Q: The target is a STAS/SEC14 domain-containing protein from Flavobacteriaceae, possibly a single domain of it: MRSVKNSRFYNEILEEFKYSFGELYVFQGYVISEIYEGETIGWECGEQMVKDVSSFLNTNGGDLIFITNRINSYSVIASDWLKFFKHSYSLKSYFVVSSNSVGTLNSTIEKLFFKKKIRHFNSLDEAILEAKSMLVESFDK

The starting design is a minibinder of 65 residues: QKKKKFTEKQAENFLDALIVAVLESGNPDAIEDAIAAGRKILKDADDFEELIEKGMEFLKKLENQ

This is the structural model for those sequences.
């Protein structure tokens, strides 16, 4: 698994946020998170990221694609994800980049009325290219 | 006519959020259970706060497994 820093898209980064638990890379219309090994991510950490992105891009997230590049193993407090929704933040789409459980994950997601909103990729480059494609389609006439 | 105190968009976003939460927790095998639970919650709940409360209850049970 390759970090954004080592990708061909590195020079397209608009802003980088560094936290004790990970790094967040802001692009035009999408953001990529890379969480450090062994972290446990809950709303406290998520709130920091949401506030920084919302302030930098002046958005509630509804026009953004969020990409989590899972280059390390970490845990998420699942119930805290609903706090994101409870505080009226939203996302255009949510992309997961991971080598783990890729086949099972994609099959399960396709069974579920997800309409391209939740996607899984095993390549960061593919996720970024899809995000760019979706953002162009949003502006298409 | 009987109305829910949440919109169709909020219902869709709720179900999406529940699925993302299960994916993020590393429990992809629970996706089908999450869909079933989410649909039942949407059917039973009357307002947005109830959606959140019941969704969190489901996820906390999953986290304790």
């Amino acid at each position: 698994m390759r970090s954004v820093k080592n990708s061909r898209f590195y020079n397209e980064i608009l802003e980088e946020f560094k936290y004790s638990f990970g790094e967040l890379y802001v692009f035009q219309g999408y953001v990529i998170s890379e969480i450090y090994e062994g972290e446990t991510i809950g709303w406290e950490c998520g709130e920091q990221m949401v506030k920084d992105v919302s302030s930098f891009l002046n958005t509630n997230g509804g026009d953004l694609i969020f990409i989590t590049n899972r280059i390390n193993s970490y845990s998420v407090i699942a119930s805290d994800w609903l706090k994101f929704f409870k505080h009226s933040y939203s996302l255009k789409s949510y992309f997961v980049v991971s080598s783990n459980s890729v086949g099972t994950l994609n099959s399960t997601i396709e069974k579920l009325f997800f309409k391209k909103k939740i996607r899984h990729f095993n390549s960061l480059d593919e996720a970024i290219l899809e995000a760019k494609s979706m953002l162009v389609e949003s502006f298409d006439k | 006519q009987k109305k829910k105190k949440f919109t169709e968009k909020q219902a869709e976003n709720f179900l999406d959020a529940l699925i993302v939460a299960v994916l993020e927790s590393g429990n992809p095998d629970a996706i089908e259970d999450a869909i079933a639970a989410g649909r039942k919650i949407l059917k039973d709940a009357d307002d947005f706060e109830e959606l959140i409360e019941k969704g969190m209850e489901f996820l906390k049970k999953l986290e304790n497994q």

What is the site like?

A: It is largely hydrophobic. The target's helices supply Trp81, Leu82, Phe84 and Phe85 in one stretch and Ile109, Leu112 and Phe113 in another, while its strands add Tyr94, Val96 and Ile118. Its Arg70, Lys83, Lys86 and Lys117 bring positive charge. All structures and binding effects here are computed, with none measured. The three-helix starting binder, our initial working design, has no reliably predicted position on the target.

Q: What happens with the binder substitutions V20I and K60R?

A: Predicted affinity stays about the same, so neither is kept. Ile20, in helix 1, rests against the target's Trp81, Tyr94 and Ile118, while Arg60, in helix 3, only grazes target Ser79. Those hydrophobic neighbours suit isoleucine, yet the pair brings no gain.

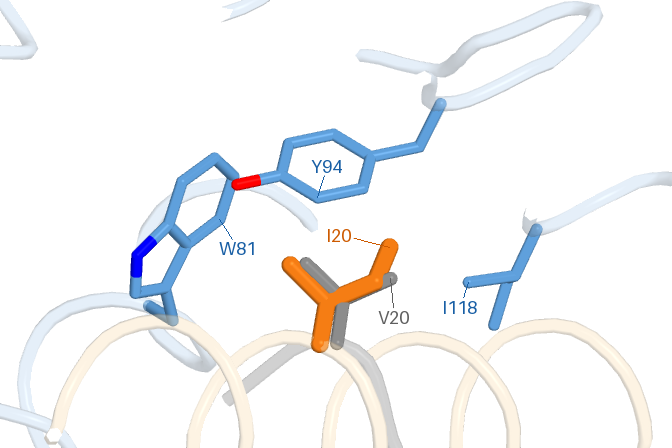
V20I is shown with the old side chain gray, the new one orange, and target Trp81, Tyr94 and Ile118 blue. Throughout, dashed lines are the polar contacts of just the one model drawn; some don't hold up in repeat predictions, and the text doesn't count them.

Q: And I19L with I31N?

A: There is no real change in predicted affinity. One substitution rearranges a hydrophobic side chain in helix 1, and the other makes a helix 2 position polar. The binder's placement remains uncertain, and both are dropped.

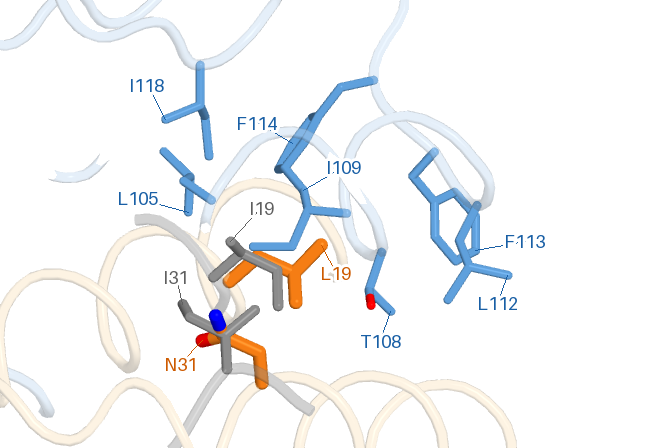
I19L and I31N appear with target Ile109, Leu112, Phe113 and Ile118.

Q: How does L23I with E32P fare?

A: Predicted affinity holds level, and the working design stays. Ile23, in helix 1, hydrogen-bonds to target Arg70 through its backbone, which requires no particular side chain. Pro32 removes a negative charge from helix 2 but finds no lasting contact.

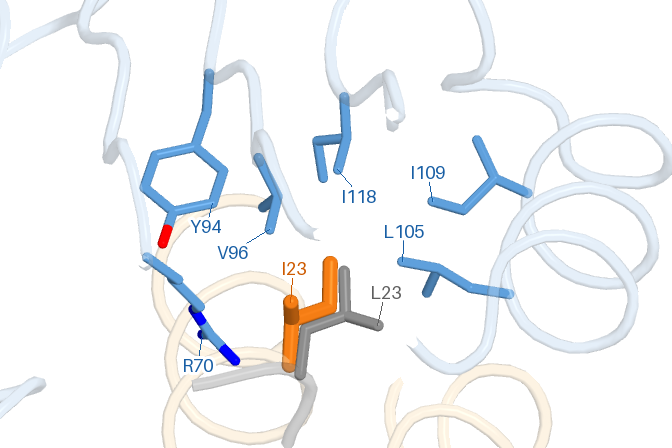
L23I is drawn with target Arg70, Tyr94, Val96 and Ile118.

Q: What about A17Q with L23K?

A: Predicted affinity decreases, so the design is set aside. Both substitutions put polar side chains at nonpolar positions of helix 1. That might be a poor match for a hydrophobic site, but with no dependable placement before or after, contacts cannot confirm it.

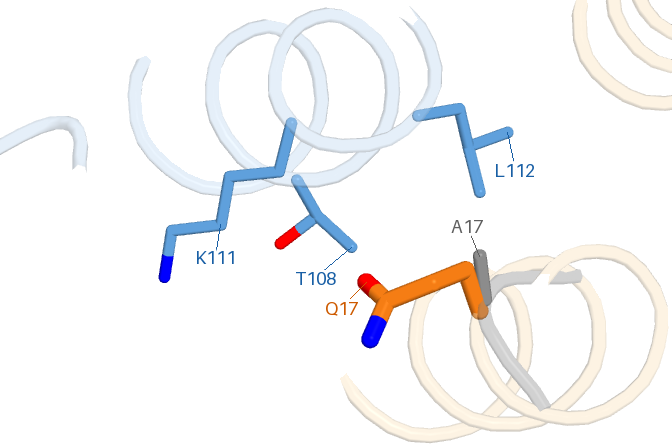
A17Q is shown with target Thr108, Lys111 and Leu112, the old binder laid onto the new pose.

Q: What do N13F and I35V do?

A: They leave predicted affinity about where it is, and neither carries forward. Phe13, in helix 1, lies against target Phe85, Ser88 and Tyr89, and Val35, in helix 2, meets target Leu112 and Phe113. These plausible contacts do not explain the lack of improvement.

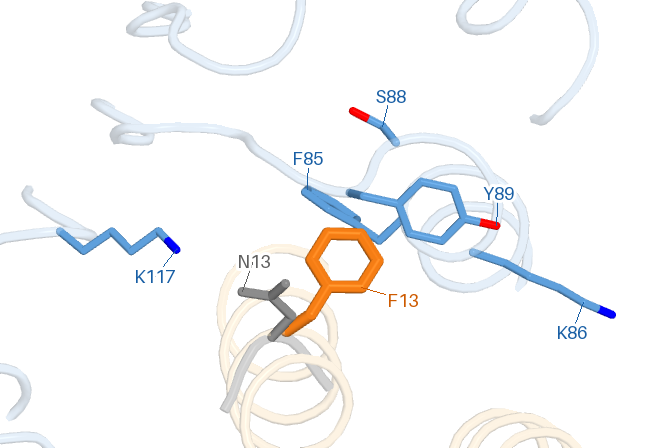
N13F appears with target Phe85, Ser88 and Tyr89.

Q: And V20L together with L59W?

A: Again predicted affinity is essentially unchanged. Larger hydrophobic side chains in helices 1 and 3 leave the binder without a settled position, so the starting sequence remains the working design.

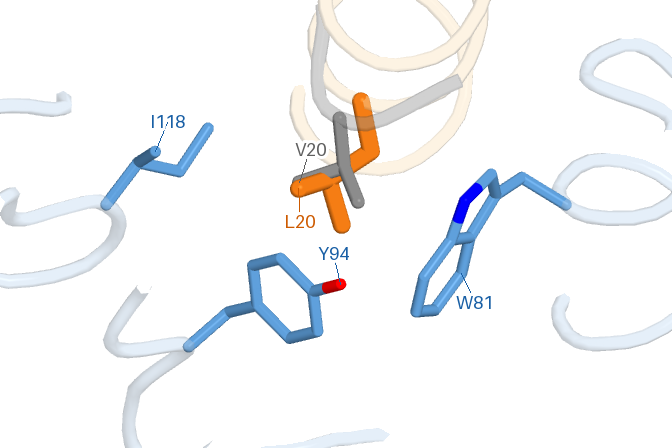
V20L is drawn with target Trp81, Tyr94 and Ile118.

Q: What if I19L is paired with L23K?

A: This design decreases predicted affinity and is discarded. It has no trustworthy placement to inspect. However, both designs containing Lys23 lose ground, while the earlier pairs containing Leu19 or Ile23 do not, which suggests that lysine is unwelcome at this helix 1 position.

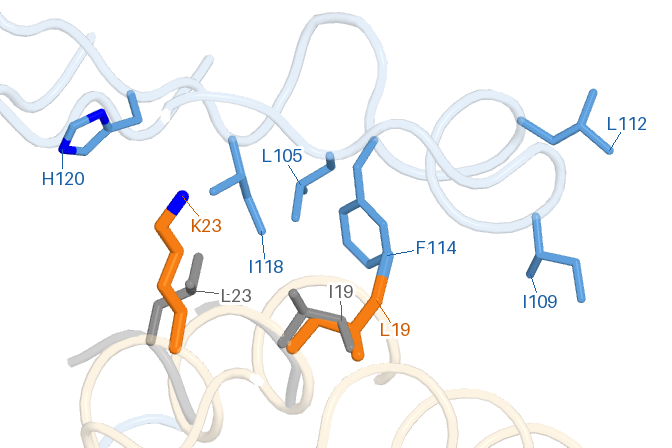
L23K and I19L are shown with target Leu105, Ile109, Leu112 and Ile118.

Q: How about V20I with N27R?

A: Predicted affinity hardly moves, and neither substitution is retained. Binder Ile20 again nestles among target Trp81, Tyr94 and Ile118. Arg27, in a binder loop, has no consistent partner for its new charge.

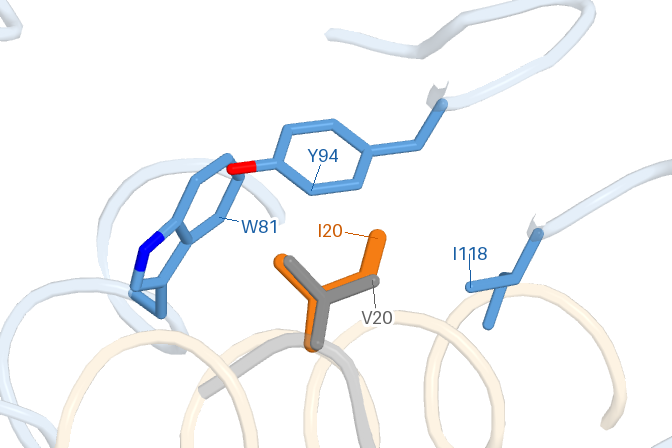
V20I appears beside target Trp81, Tyr94 and Ile118.

Q: What comes of V20M and I35V?

A: The pair makes little difference to predicted affinity and is dropped. Methionine gives helix 1 a longer, flexible side chain, and valine trims one in helix 2, but where the binder sits is still unresolved.

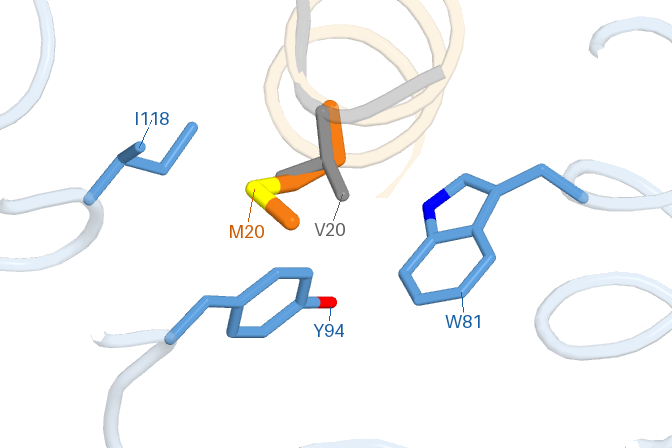
V20M is shown with target Trp81, Tyr94 and Ile118.

Q: And N13S with F48Y?

A: Predicted affinity is much as before. Serine shortens a polar side chain in helix 1, and tyrosine adds a hydroxyl to a ring in helix 3. No clear binding arrangement emerges, and the working design stands.

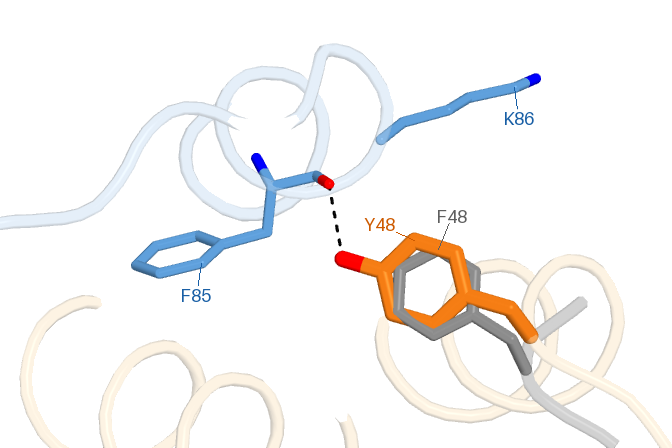
F48Y is drawn with target Phe85 and Lys86.

Q: What about I31M and E32D?

A: They have no appreciable effect on predicted affinity and are not kept. Both helix 2 substitutions preserve the existing chemistry, hydrophobic at 31 and acidic at 32, and the binder's position stays uncertain.

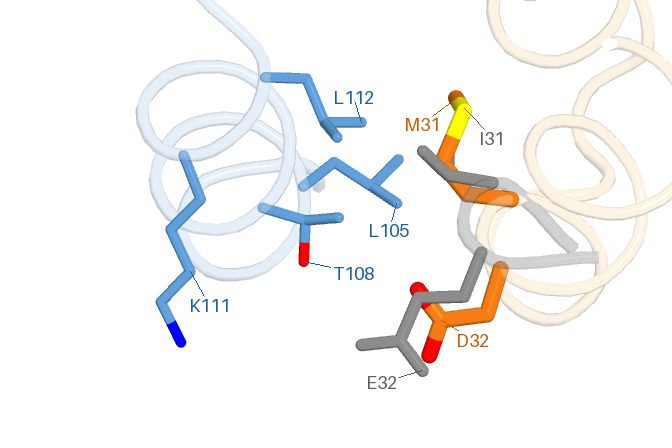
I31M and E32D appear with target Leu105, Thr108, Lys111 and Leu112.

Q: How does A17I with E32L fare?

A: Predicted affinity increases greatly, and this becomes the working design. Where there was no reliable placement, Ile17 in helix 1 now fits against target Trp81, Phe84, Phe85 and Leu91, and Leu32 in helix 2 touches target Ile109. Isoleucine probably fills space among the aromatic rings that alanine cannot reach, while leucine offers a nonpolar partner in place of a charge. Because they arrive together, neither can take the credit alone.

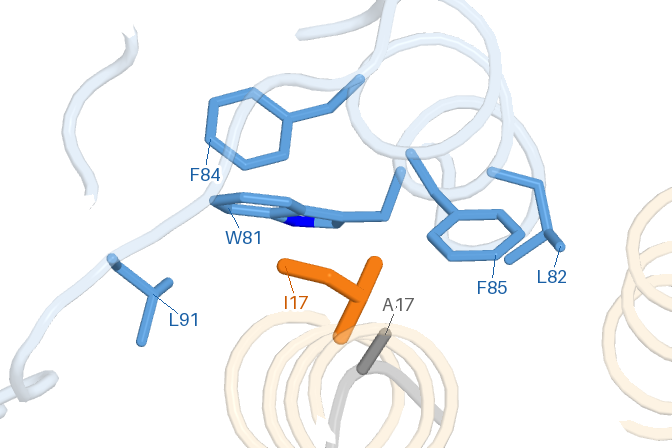
A17I is shown with target Trp81, Leu82, Phe84, Phe85 and Leu91.

Q: On that background, what do I31V and F48D do?

A: Predicted affinity decreases sharply, so both are rejected. In helix 2, Ile31 touches target Leu105, but the shorter valine holds no steady contact. In helix 3, Phe48 lies against target Phe85 and Lys86, whereas aspartate merely brushes Phe85.

Elsewhere, binder Pro28 gains contact with target Leu105, but binder Ile17 and Leu23 lose target Leu91 and Val96, respectively, and binder Glu63 loses a hydrogen bond to target Ser79. Thinner packing is a likely cause, though the two substitutions' shares are unknown.

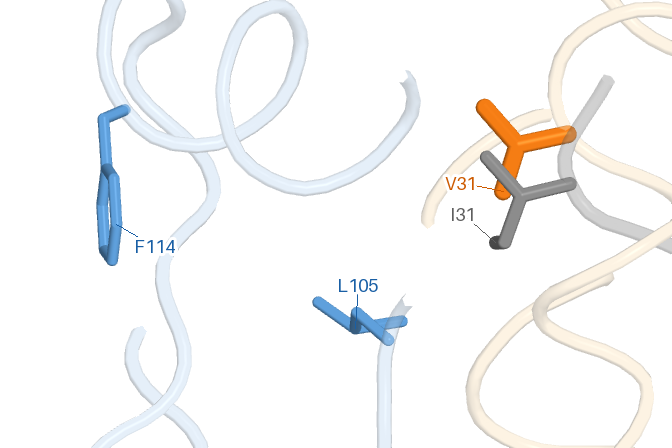
I31V is drawn with target Leu105 and Phe114.

Q: And F48K with E63Q?

A: With these helix 3 substitutions predicted affinity increases, and both join the working design. Binder Lys48 keeps phenylalanine's contacts with target Phe85 and Lys86, and adds hydrogen bonds to their backbones and to target Ser88. Its long carbon chain and polar tip may offer both packing and bonding at a reach that aspartate lacks.

Binder Glu63 hydrogen-bonds to target Ser79 and to the backbone at Ala78 and Ser79. Gln63 instead bonds to the backbone of target Val76 and Ala78, still resting on Ala78, and its amide can donate hydrogen bonds as well as accept them. Meanwhile binder Ile31 gains target Ile109, and binder Ile17 loses target Leu91. Either substitution, or both, could account for the gain.

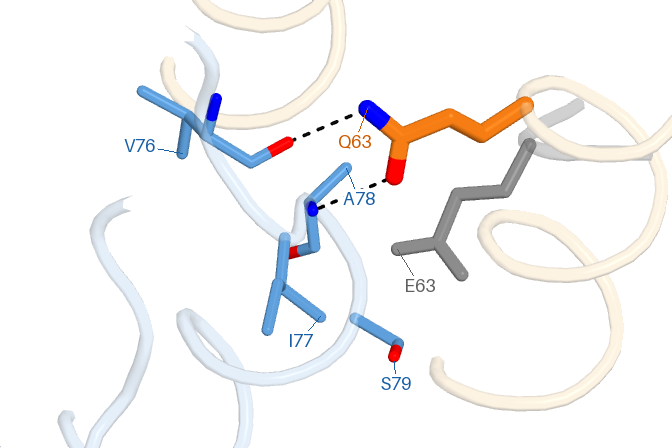
E63Q appears with target Val76, Ile77, Ala78 and Ser79.

Q: What happens with A21R and P28A?

A: There is a large decrease in predicted affinity, and the working design stays. Ala21, in helix 1, sits against target Ala78 and Trp81, while Pro28, in helix 2, only skims target Ile109. With the substitutions, the binder loses its defined position. Arginine may be too bulky for alanine's space, although losing proline could also alter the start of helix 2.

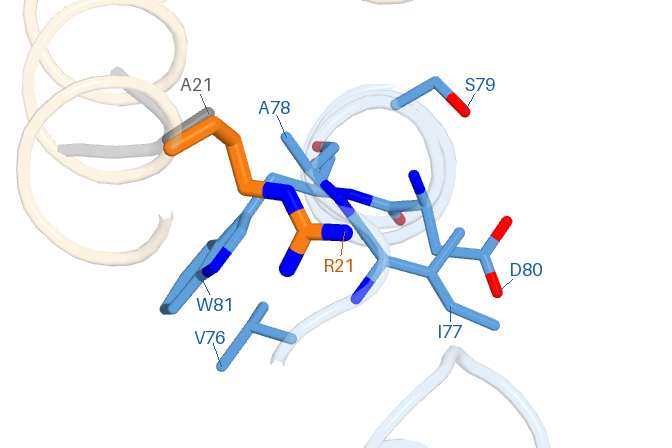
A21R is shown with target Val76, Ala78, Asp80 and Trp81, the variant laid onto the earlier design's pose.

Q: What about E24R with L59E?

A: Predicted affinity decreases steeply, and neither is kept. Glu24, in helix 1, forms a salt bridge with target Arg70, hydrogen-bonds to target Tyr94 and lies against that ring and the target's Val76 and Trp81. Leu59, in helix 3, covers target Ala78, Ser79 and Leu82. The new design cannot be placed reliably. Plausibly, arginine repels the former salt-bridge partner, while glutamate puts a charge where nonpolar packing was.

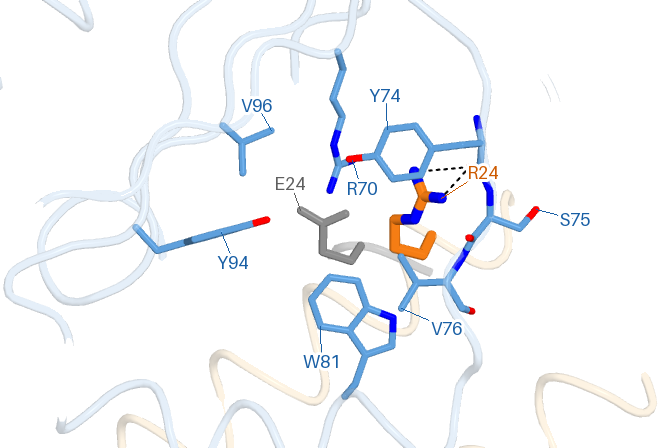
E24R is drawn with target Arg70, Val76, Trp81 and Tyr94.

Q: And E24W with I52Y?

A: The design greatly decreases predicted affinity and is set aside. Binder Trp24 spreads across target Phe66, Thr68, Val76, Trp81, Tyr94 and Val96, and its backbone hydrogen-bonds to target Arg70, but glutamate's salt bridge and bond to Tyr94 are gone. In helix 3, Ile52 touches target Phe85 and Lys86, whereas tyrosine meets target Leu82, Lys83 and Lys86.

Binder Ile17 gains target Leu82, while binder Asn13 and Met56 lose target Phe85 and Lys83, respectively. The added bulk apparently fails to repay the lost polar bonds or the shifted packing.

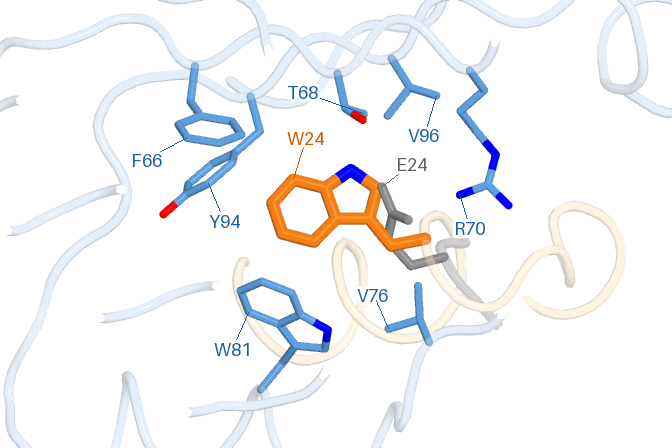
E24W appears with target Phe66, Thr68, Arg70, Val76, Trp81, Tyr94 and Val96.

Q: How do N13H and L59I fare?

A: Predicted affinity decreases by a wide margin, so neither carries forward. In helix 1, His13 keeps asparagine's contact with target Phe85 and its hydrogen bond to the backbone of target Tyr89, but loses target Ser90. In helix 3, Ile59 retains target Ala78 and Ser79 but no longer reaches Leu82.

Binder Ile17 picks up target Leu82, while binder Ala21 and Met56 lose target Ala78 and Lys83, respectively. The fit may depend on exact side-chain shape, though these modest shifts only partly explain so large a drop.

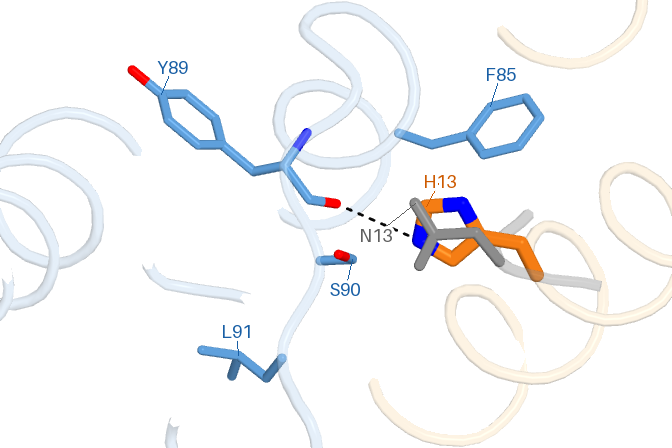
N13H is shown with target Phe85, Tyr89, Ser90 and Leu91.

Q: Which design is best overall?

A: It is the one carrying A17I, E32L, F48K and E63Q, with predicted affinity far above the start and a confidently modelled interface.

Its sequence is: QKKKKFTEKQAENFLDILIVAVLESGNPDAILDAIAAGRKILKDADDKEELIEKGMEFLKKLQNQ

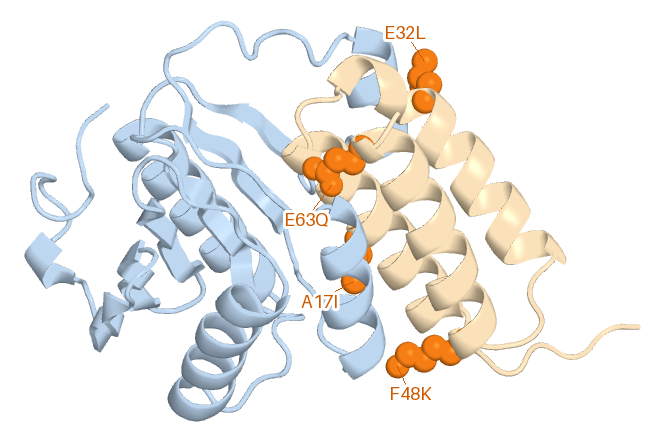
The whole final complex shows the target pale blue, the binder pale orange and the side chains that differ from the start as orange spheres.

Q: What does this target want from a binder?

A: The predictions favor a closely fitted hydrophobic face around target Trp81 and Phe85. Binder helix 1 supplies aromatic Phe14, branched Ile17 and Val20, and small Ala21, with Ile19 reaching target Phe113 and Ile118. In helix 2, aliphatic Ile31, Leu32 and Ile35 cover the target patch of Ile109, Leu112 and Phe113. In helix 3, nonpolar Leu51, Ile52, Met56 and Leu59 line the target from Ala78 to Lys86.

They also favor matched polar partners: acidic binder Asp16 and Glu24 opposite target Lys117 and Arg70, and binder Asn13, Lys48 and Gln63 hydrogen-bonding to the target's backbone.

Since substitutions come in pairs, the warnings are inferences. The predictions argue against lysine at binder position 23, a bulky charged residue at 21, giving up the acid at 24, replacing leucine at 59, and shortening the side chains at 31 and 48 together. They favor side chains that match the local shape and preserve polar bonds over those that simply add bulk.